Fitting a nanobody to a helix-turn-helix domain

A surface that mixes small nonpolar patches with charged side chains poses a chemical problem: a binder must cover the hydrocarbon without stranding polar groups away from water. The target here, an HTH domain-containing protein from Candidatus Aenigmatarchaeota archaeon, presents such a surface across helices, short strands and loops. All structures and effects on binding below come from a predictive model and are presumably reasonable estimates, but none has been measured.

Target sequence: MKNNFRERILELLKSRPDGLTILDISIQLRANRNTITKYIYELSGAGVINQRRIGVAKLCSLSKYARRDK

Starting nanobody: QVQLQESGGGLVQAGGSLRLSCAASGRTDGVNVMAWFRQTPGKEREFVAAIVLALDLTLYADSVKGRLTISRGNAKNTVSLQMNVLKPDDTAVYYCAAGSKPREESFKYWGQGTQVTVSS

Predicted complex (target, then binder):
């Protein structure tokens, strides 16, 4: 079992600048949704991830300094 | 309230290495992120790297990925920037910054800067 979910989430979101839901992330990482939710809240609280609502969906994306940007 | 002291800058030949350090002192209870920025004359200040202290999570600008490494120092509220395979383009004043979140507007505290000069 791999415990480096912070890095795995960030790598996944780098490839998806449009954002992903927690469900999408859990499916793609083959991880428990509650586990992913815990890390998303941690990363969001630290300002590394933004969450924005689009309709009923809540999309997670990287903040400025976490992206592959200049 | 928070004072940042950089050290370790200097002159080095291309291909060489330097290690910068930054220590935070004062009222550090609101310091959750420490970071390095750099600036050359006539250009805007450029983000280099950050570490979210509670998570031990590092963030890097694409321009420095693989060559520069931010890490915690051995002392509390100290971070280091290991700089390898240095290029003349890395010549800049390097600033330590500290704040609550890894966002430009959240970096409230800044050091005086340390000069890094890379000669060919």

Residues are numbered sequentially along each chain, without an antibody numbering scheme. In the starting model, the nanobody's CDR2 leucines L55, L57 and L59 lie against target E42, L10/V48 and A66, respectively. Its framework residues F37 and F47 join F107 of CDR3 around target Y65, while CDR3 also reaches target G47, N50 and K64. Each candidate carries one mutation in the nanobody and is compared with the reference, the best design so far.

The first candidate, L59G in CDR2, reduces predicted binding. Leucine rests on target A66, whereas the glycine variant cannot be placed reliably on the target. Glycine removes the nonpolar side chain and loosens the backbone, and either effect could be responsible.

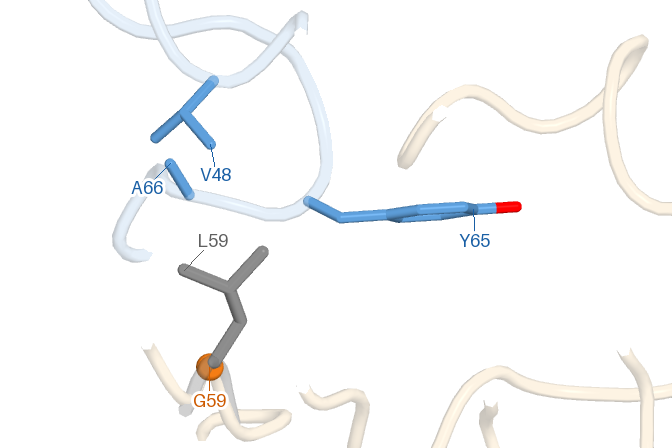
L59G laid onto the reference pose near target V48, Y65 and A66, with the old side chain gray, the new one orange and target residues blue. Throughout, dashed lines are the polar contacts of just the one model drawn; some don't hold up in repeat predictions, and the text doesn't count them.

With L57Y, also in CDR2, predicted binding is essentially unchanged. Tyrosine keeps leucine's contacts with target L10 and V48 and adds target L62, but the pose shifts. Binder L55 leaves target E42 for L43 and V48, and binder L59 loses target A66. Gains and losses appear to cancel, and the starting design remains the reference.

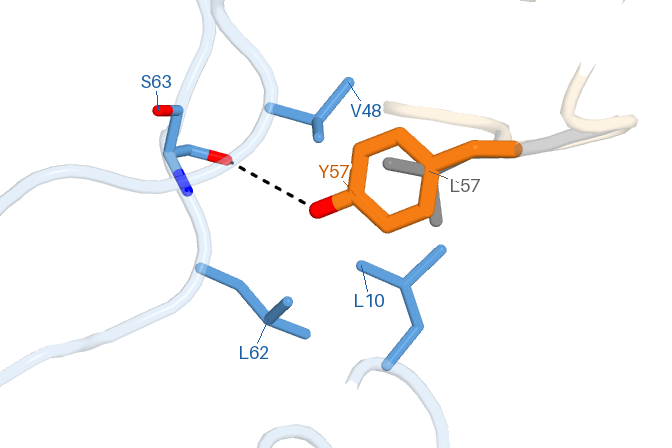
L57Y near target L10, V48, L62 and S63, with the old binder laid onto the new pose.

L55R lowers predicted binding. The CDR2 leucine lies against target E42, so arginine might seem a natural partner, yet no dependable pose emerges. A contact with glutamate can involve its hydrocarbon stem, which may suit leucine better, and nearby target R6 could repel another positive charge.

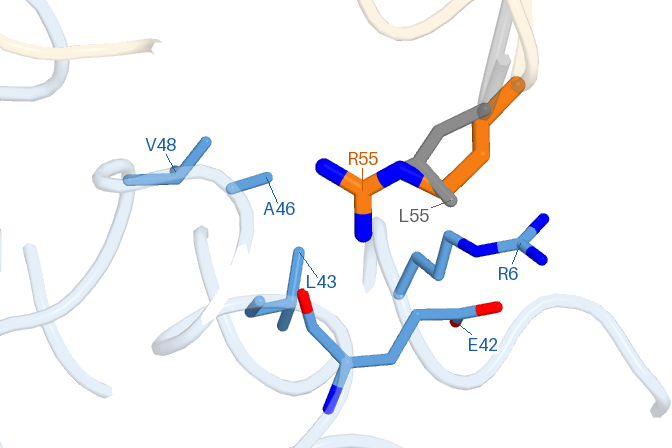
L55R laid onto the reference pose near target R6, E42, L43, A46 and V48.

Predicted binding also falls with L59Q. The leucine contact with target A66 gives way to an uncertain placement of the whole binder. Because glutamine retains a sizeable side chain, this result and the glycine result together suggest a need for nonpolar character.

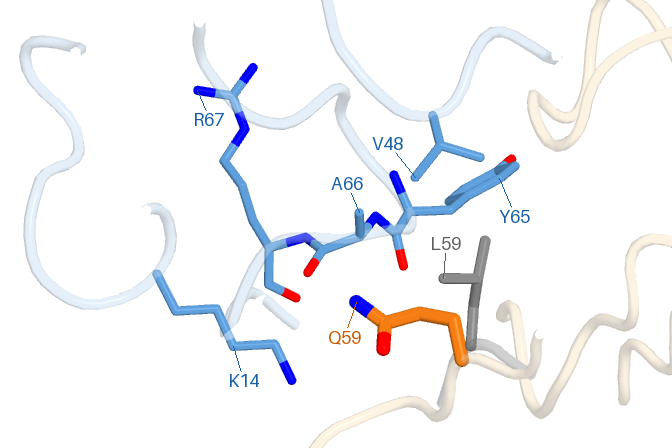
L59Q laid onto the reference pose near target K14, V48, Y65, A66 and R67.

E104D, in CDR3, greatly improves predicted binding. Glutamate forms a salt bridge with target K64. Aspartate, one methylene shorter, preserves that bridge while also packing against target Y65 and hydrogen bonding to it. The more compact residue apparently fits both neighbors at once, and this candidate becomes the reference.

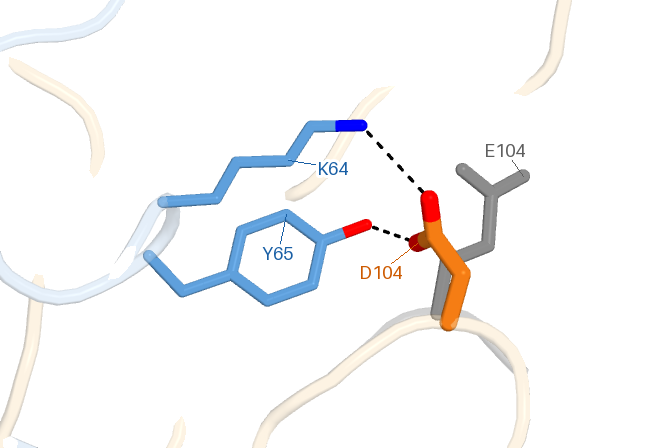
E104D beside target K64 and Y65.

P102F improves predicted binding further and is carried forward. Proline at this CDR3 position contacts only target G47. Phenylalanine spreads across target V48, Y65 and A66 and makes a backbone-to-backbone hydrogen bond with target A46. Unlike proline, it has a backbone NH to donate, so both ring and main chain may contribute. Elsewhere, binder L59 moves from target A66 to V48, which binder L57 releases, and framework D62 gains a salt bridge with target K14 and a hydrogen bond to the target D69 backbone.

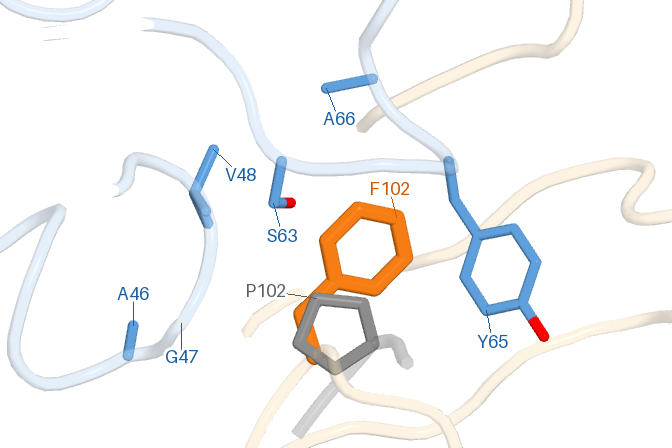
P102F among target A46, G47, V48, S63, Y65 and A66.

Next door, K101Y sharply reduces predicted binding. Lysine lies on target A46, and tyrosine covers both A46 and G45, while binder D62 loses its bond to the target D69 backbone. A rigid ring may fit this helix end less well than flexible lysine, though the contacts do not establish why the penalty is so large.

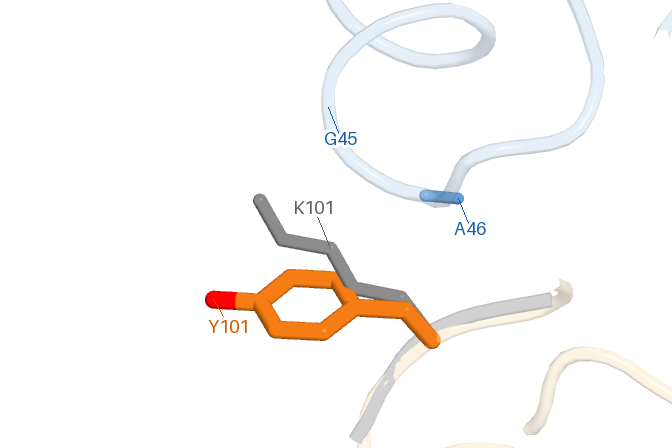
K101Y beside target G45 and A46.

L55S brings a large drop in predicted binding. In the current reference, leucine packs against target R6 and E42, but with serine the model finds no convincing arrangement. Since both a long charged residue and a small polar one fare poorly, the stems of these target residues probably favor a hydrophobic partner.

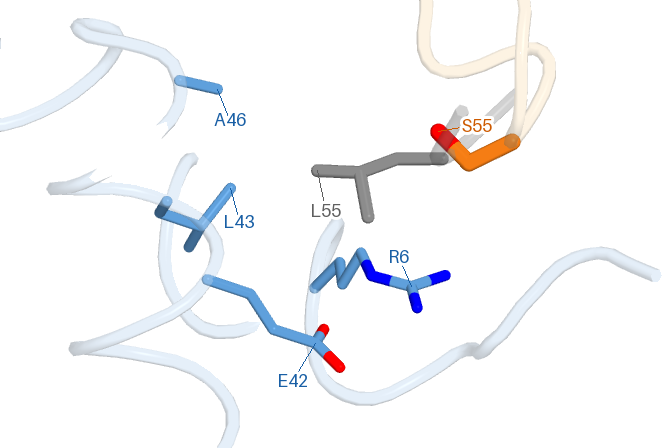
L55S laid onto the reference pose near target R6, E42, L43 and A46.

With S106N in CDR3, predicted binding improves, making this the new reference. Neither serine nor asparagine touches the target consistently, so the contacts offer no explanation. An effect on the loop's own conformation is possible.

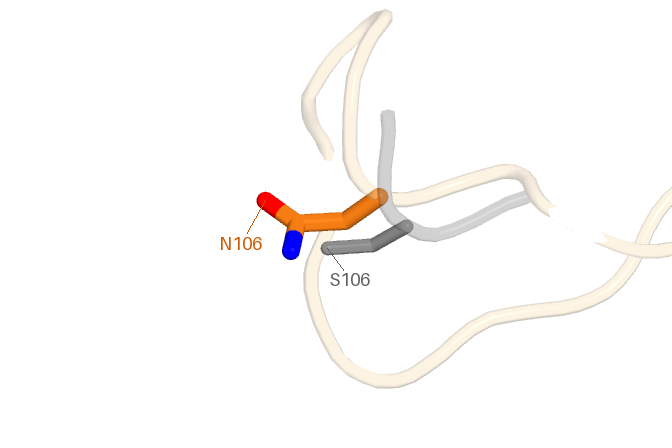
S106N, with no target residue close enough to be drawn.

V33I, in CDR1, reduces predicted binding substantially. Valine only grazes target A46, as does isoleucine. Binder F102 gains a contact with target G47, while binder D62 loses its bond to the target D69 backbone. The added methyl group may disturb neighboring loops without supplying useful packing.

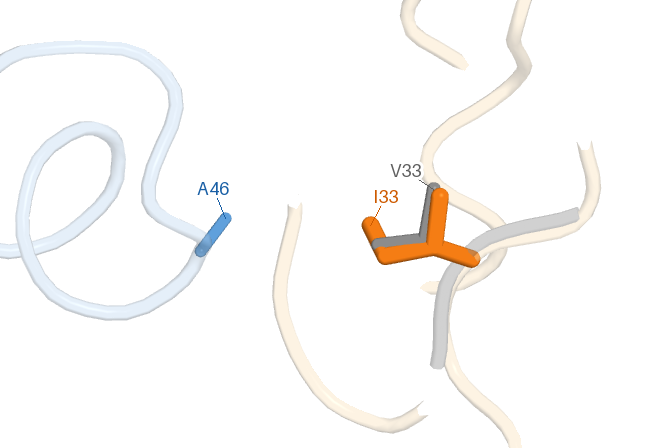
V33I beside target A46.

Predicted binding is also much reduced by V33L. Valine's light touch on target A46 is replaced by an unresolved binding geometry. Both larger isomers are thus disfavored, suggesting that space is limited even though direct contact with the target is slight.

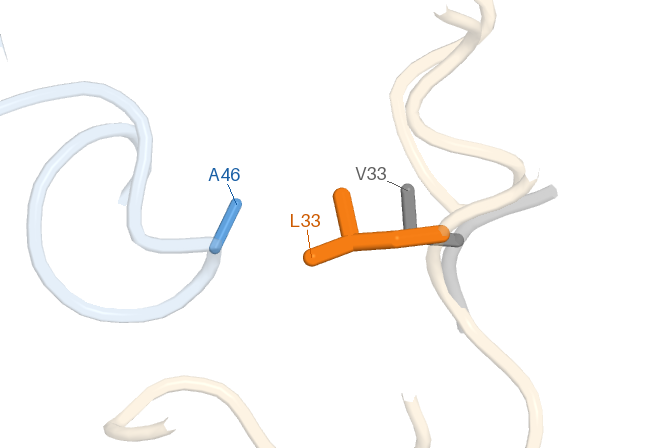
V33L beside target A46.

L57Y, now made in a reference carrying P102F/E104D/S106N, strongly reduces predicted binding. Leucine contacts target L10, whereas the tyrosine variant has no well-defined pose. Earlier, this mutation was tolerated along with a shift of the binder. The altered CDR3 may no longer allow that adjustment, illustrating how a mutation's effect can depend on its background.

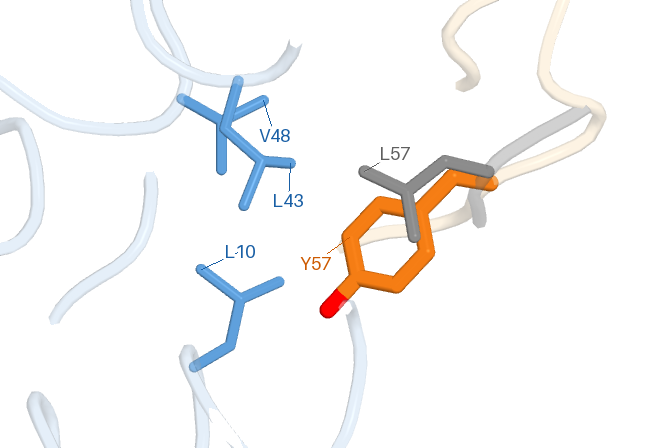
L57Y near target L10, L43 and V48.

L59V leaves predicted binding about the same. Leucine contacts target V48, and the shorter valine contacts target A66 instead. Set beside glycine and glutamine, this suggests that a branched hydrocarbon matters more than its exact length. The reference keeps leucine.

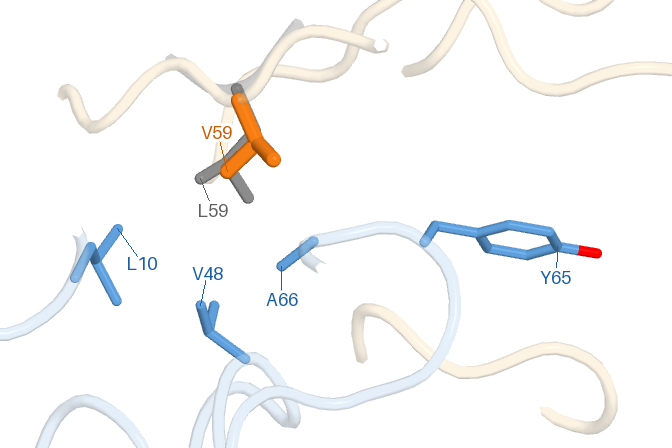
L59V near target L10, V48, Y65 and A66.

R103S, in CDR3, greatly lowers predicted binding. Arginine lies over target G47 and hydrogen bonds to target N50, while serine makes no lasting contact. Binder D62 also exchanges its contacts with target D69 for a salt bridge with target R68. Serine is probably too short to cover this loop and strand edge.

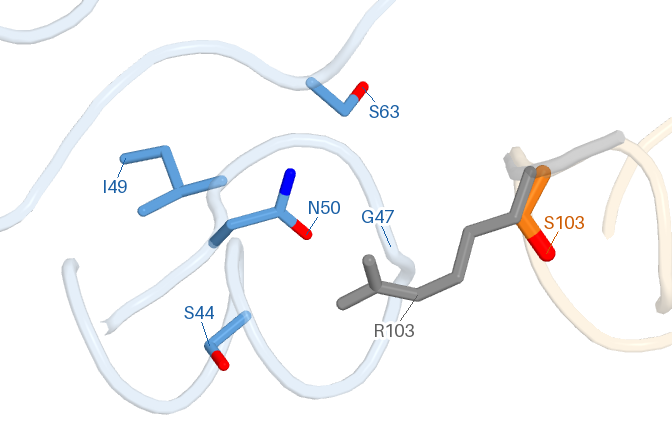
R103S near target S44, G47, I49, N50 and S63.

For F102W, predicted binding is markedly reduced. Tryptophan retains phenylalanine's packing and its backbone bond to target A46, and adds target G47. However, binder D104 loses its salt bridge with target K64, and binder D62 loses packing and a hydrogen bond with target D69. The larger ring seems to be accommodated at the expense of the surrounding interface.

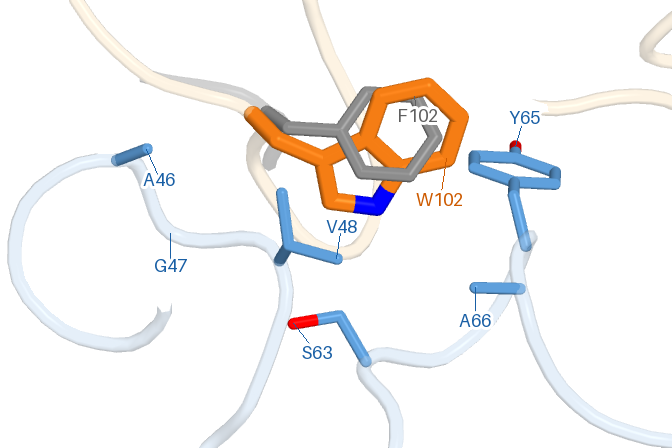
F102W among target A46, G47, V48, S63, Y65 and A66.

R103N makes little difference to predicted binding, and arginine is retained. Asparagine gives up the hydrogen bond to target N50 but still rests on target G47, which binder F102 now touches too. Comparison with serine suggests that covering G47 matters more than the positive charge or the bond to N50.

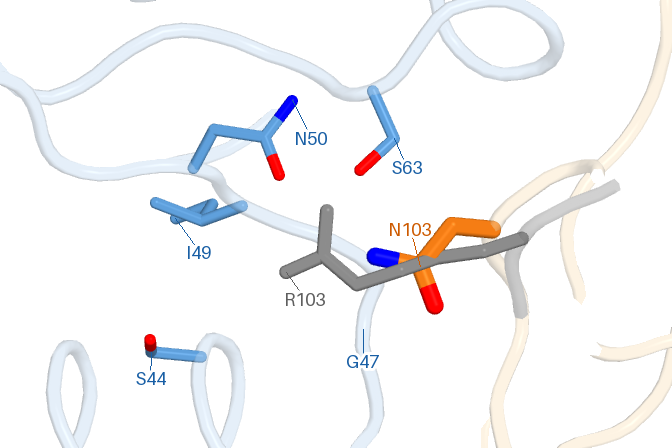
R103N near target S44, G47, I49, N50 and S63.

D104P improves predicted binding and enters the reference. Aspartate's salt bridge with target K64 and hydrogen bond to target Y65 both disappear, and proline simply packs against the two residues. The progression from glutamate through aspartate to proline suggests that a close, compact fit counts for more than charge here. Proline may also stiffen CDR3 in a suitable shape.

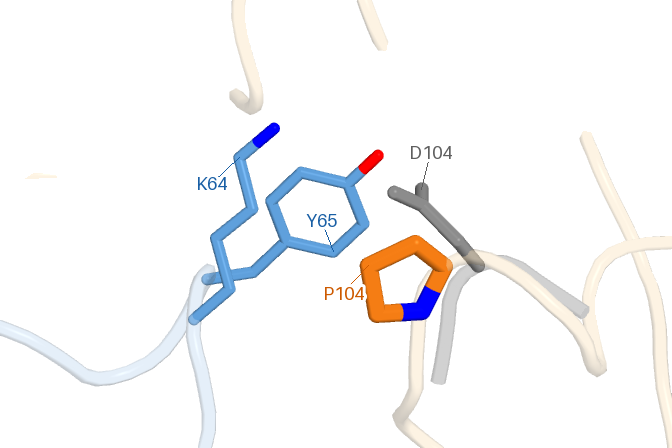
D104P beside target K64 and Y65.

V52A, in CDR2, causes a steep decline in predicted binding. Valine only brushes target A46 and V48, yet with alanine the model cannot settle on a pose. Those light contacts hardly explain the loss, and valine may instead help support the binder's own loops.

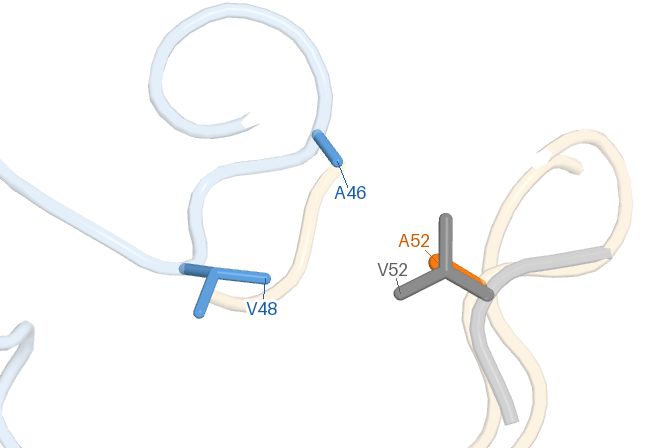
V52A near target A46 and V48.

With L57K, predicted binding is greatly reduced. The leucine contact with target L10 is replaced by an uncertain docking arrangement. Lysine would bring a charge onto a hydrophobic patch close to target R6, a likely mismatch. Together with the tyrosine results, this points to a preference for a moderately sized nonpolar residue.

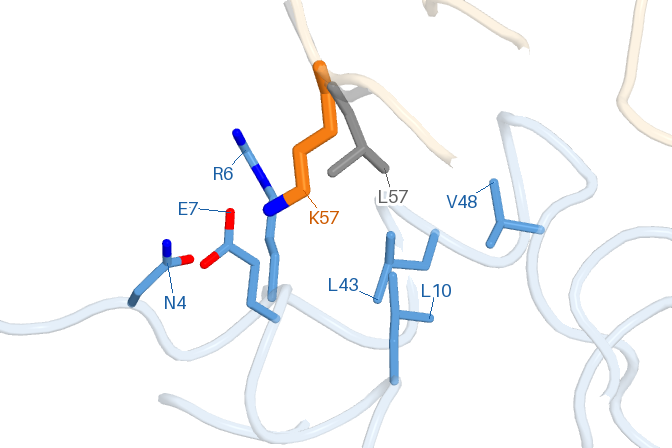
L57K laid onto the reference pose near target N4, R6, E7, L10, L43 and V48.

The best design overall carries P102F/E104P/S106N, all in CDR3. Its predicted binding is far better than that of the starting nanobody, and its interface is modelled with confidence.

Final sequence: QVQLQESGGGLVQAGGSLRLSCAASGRTDGVNVMAWFRQTPGKEREFVAAIVLALDLTLYADSVKGRLTISRGNAKNTVSLQMNVLKPDDTAVYYCAAGSKFRPENFKYWGQGTQVTVSS

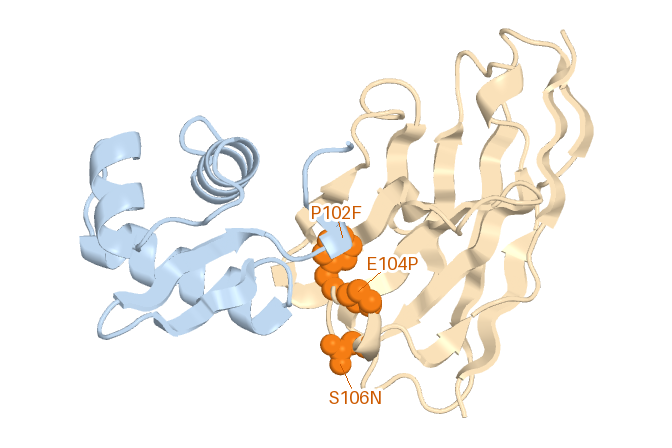
The final complex, with the target pale blue, the binder pale orange and side chains that differ from the start shown as orange spheres.

For this target, the predictions favor close nonpolar packing around V48, Y65 and A66. Binder position 102 is best served by phenylalanine, with a backbone hydrogen bond to target A46, and position 104 by compact proline against target K64 and Y65. Binder F37, F47 and F107 complete the aromatic surroundings of Y65, although their importance is untested. In CDR2, the predictions favor leucine at 55 against target R6 and E42, leucine at 57 against target L10, and leucine or valine at 59. Binder position 103 appears to need enough reach to cover target G47, as arginine and asparagine have, and asparagine is preferred to serine at 106 for reasons the contacts leave open. Framework D62 and K65 supply modelled salt bridges to target K14 and E11.

The predictions argue against charged or polar replacements for the CDR2 leucines, glycine at 59, serine at 103, and extra bulk such as tyrosine at 101 or tryptophan at 102. They also favor keeping the binder's valines at 33 and 52, where small changes are costly despite minimal contact with the target.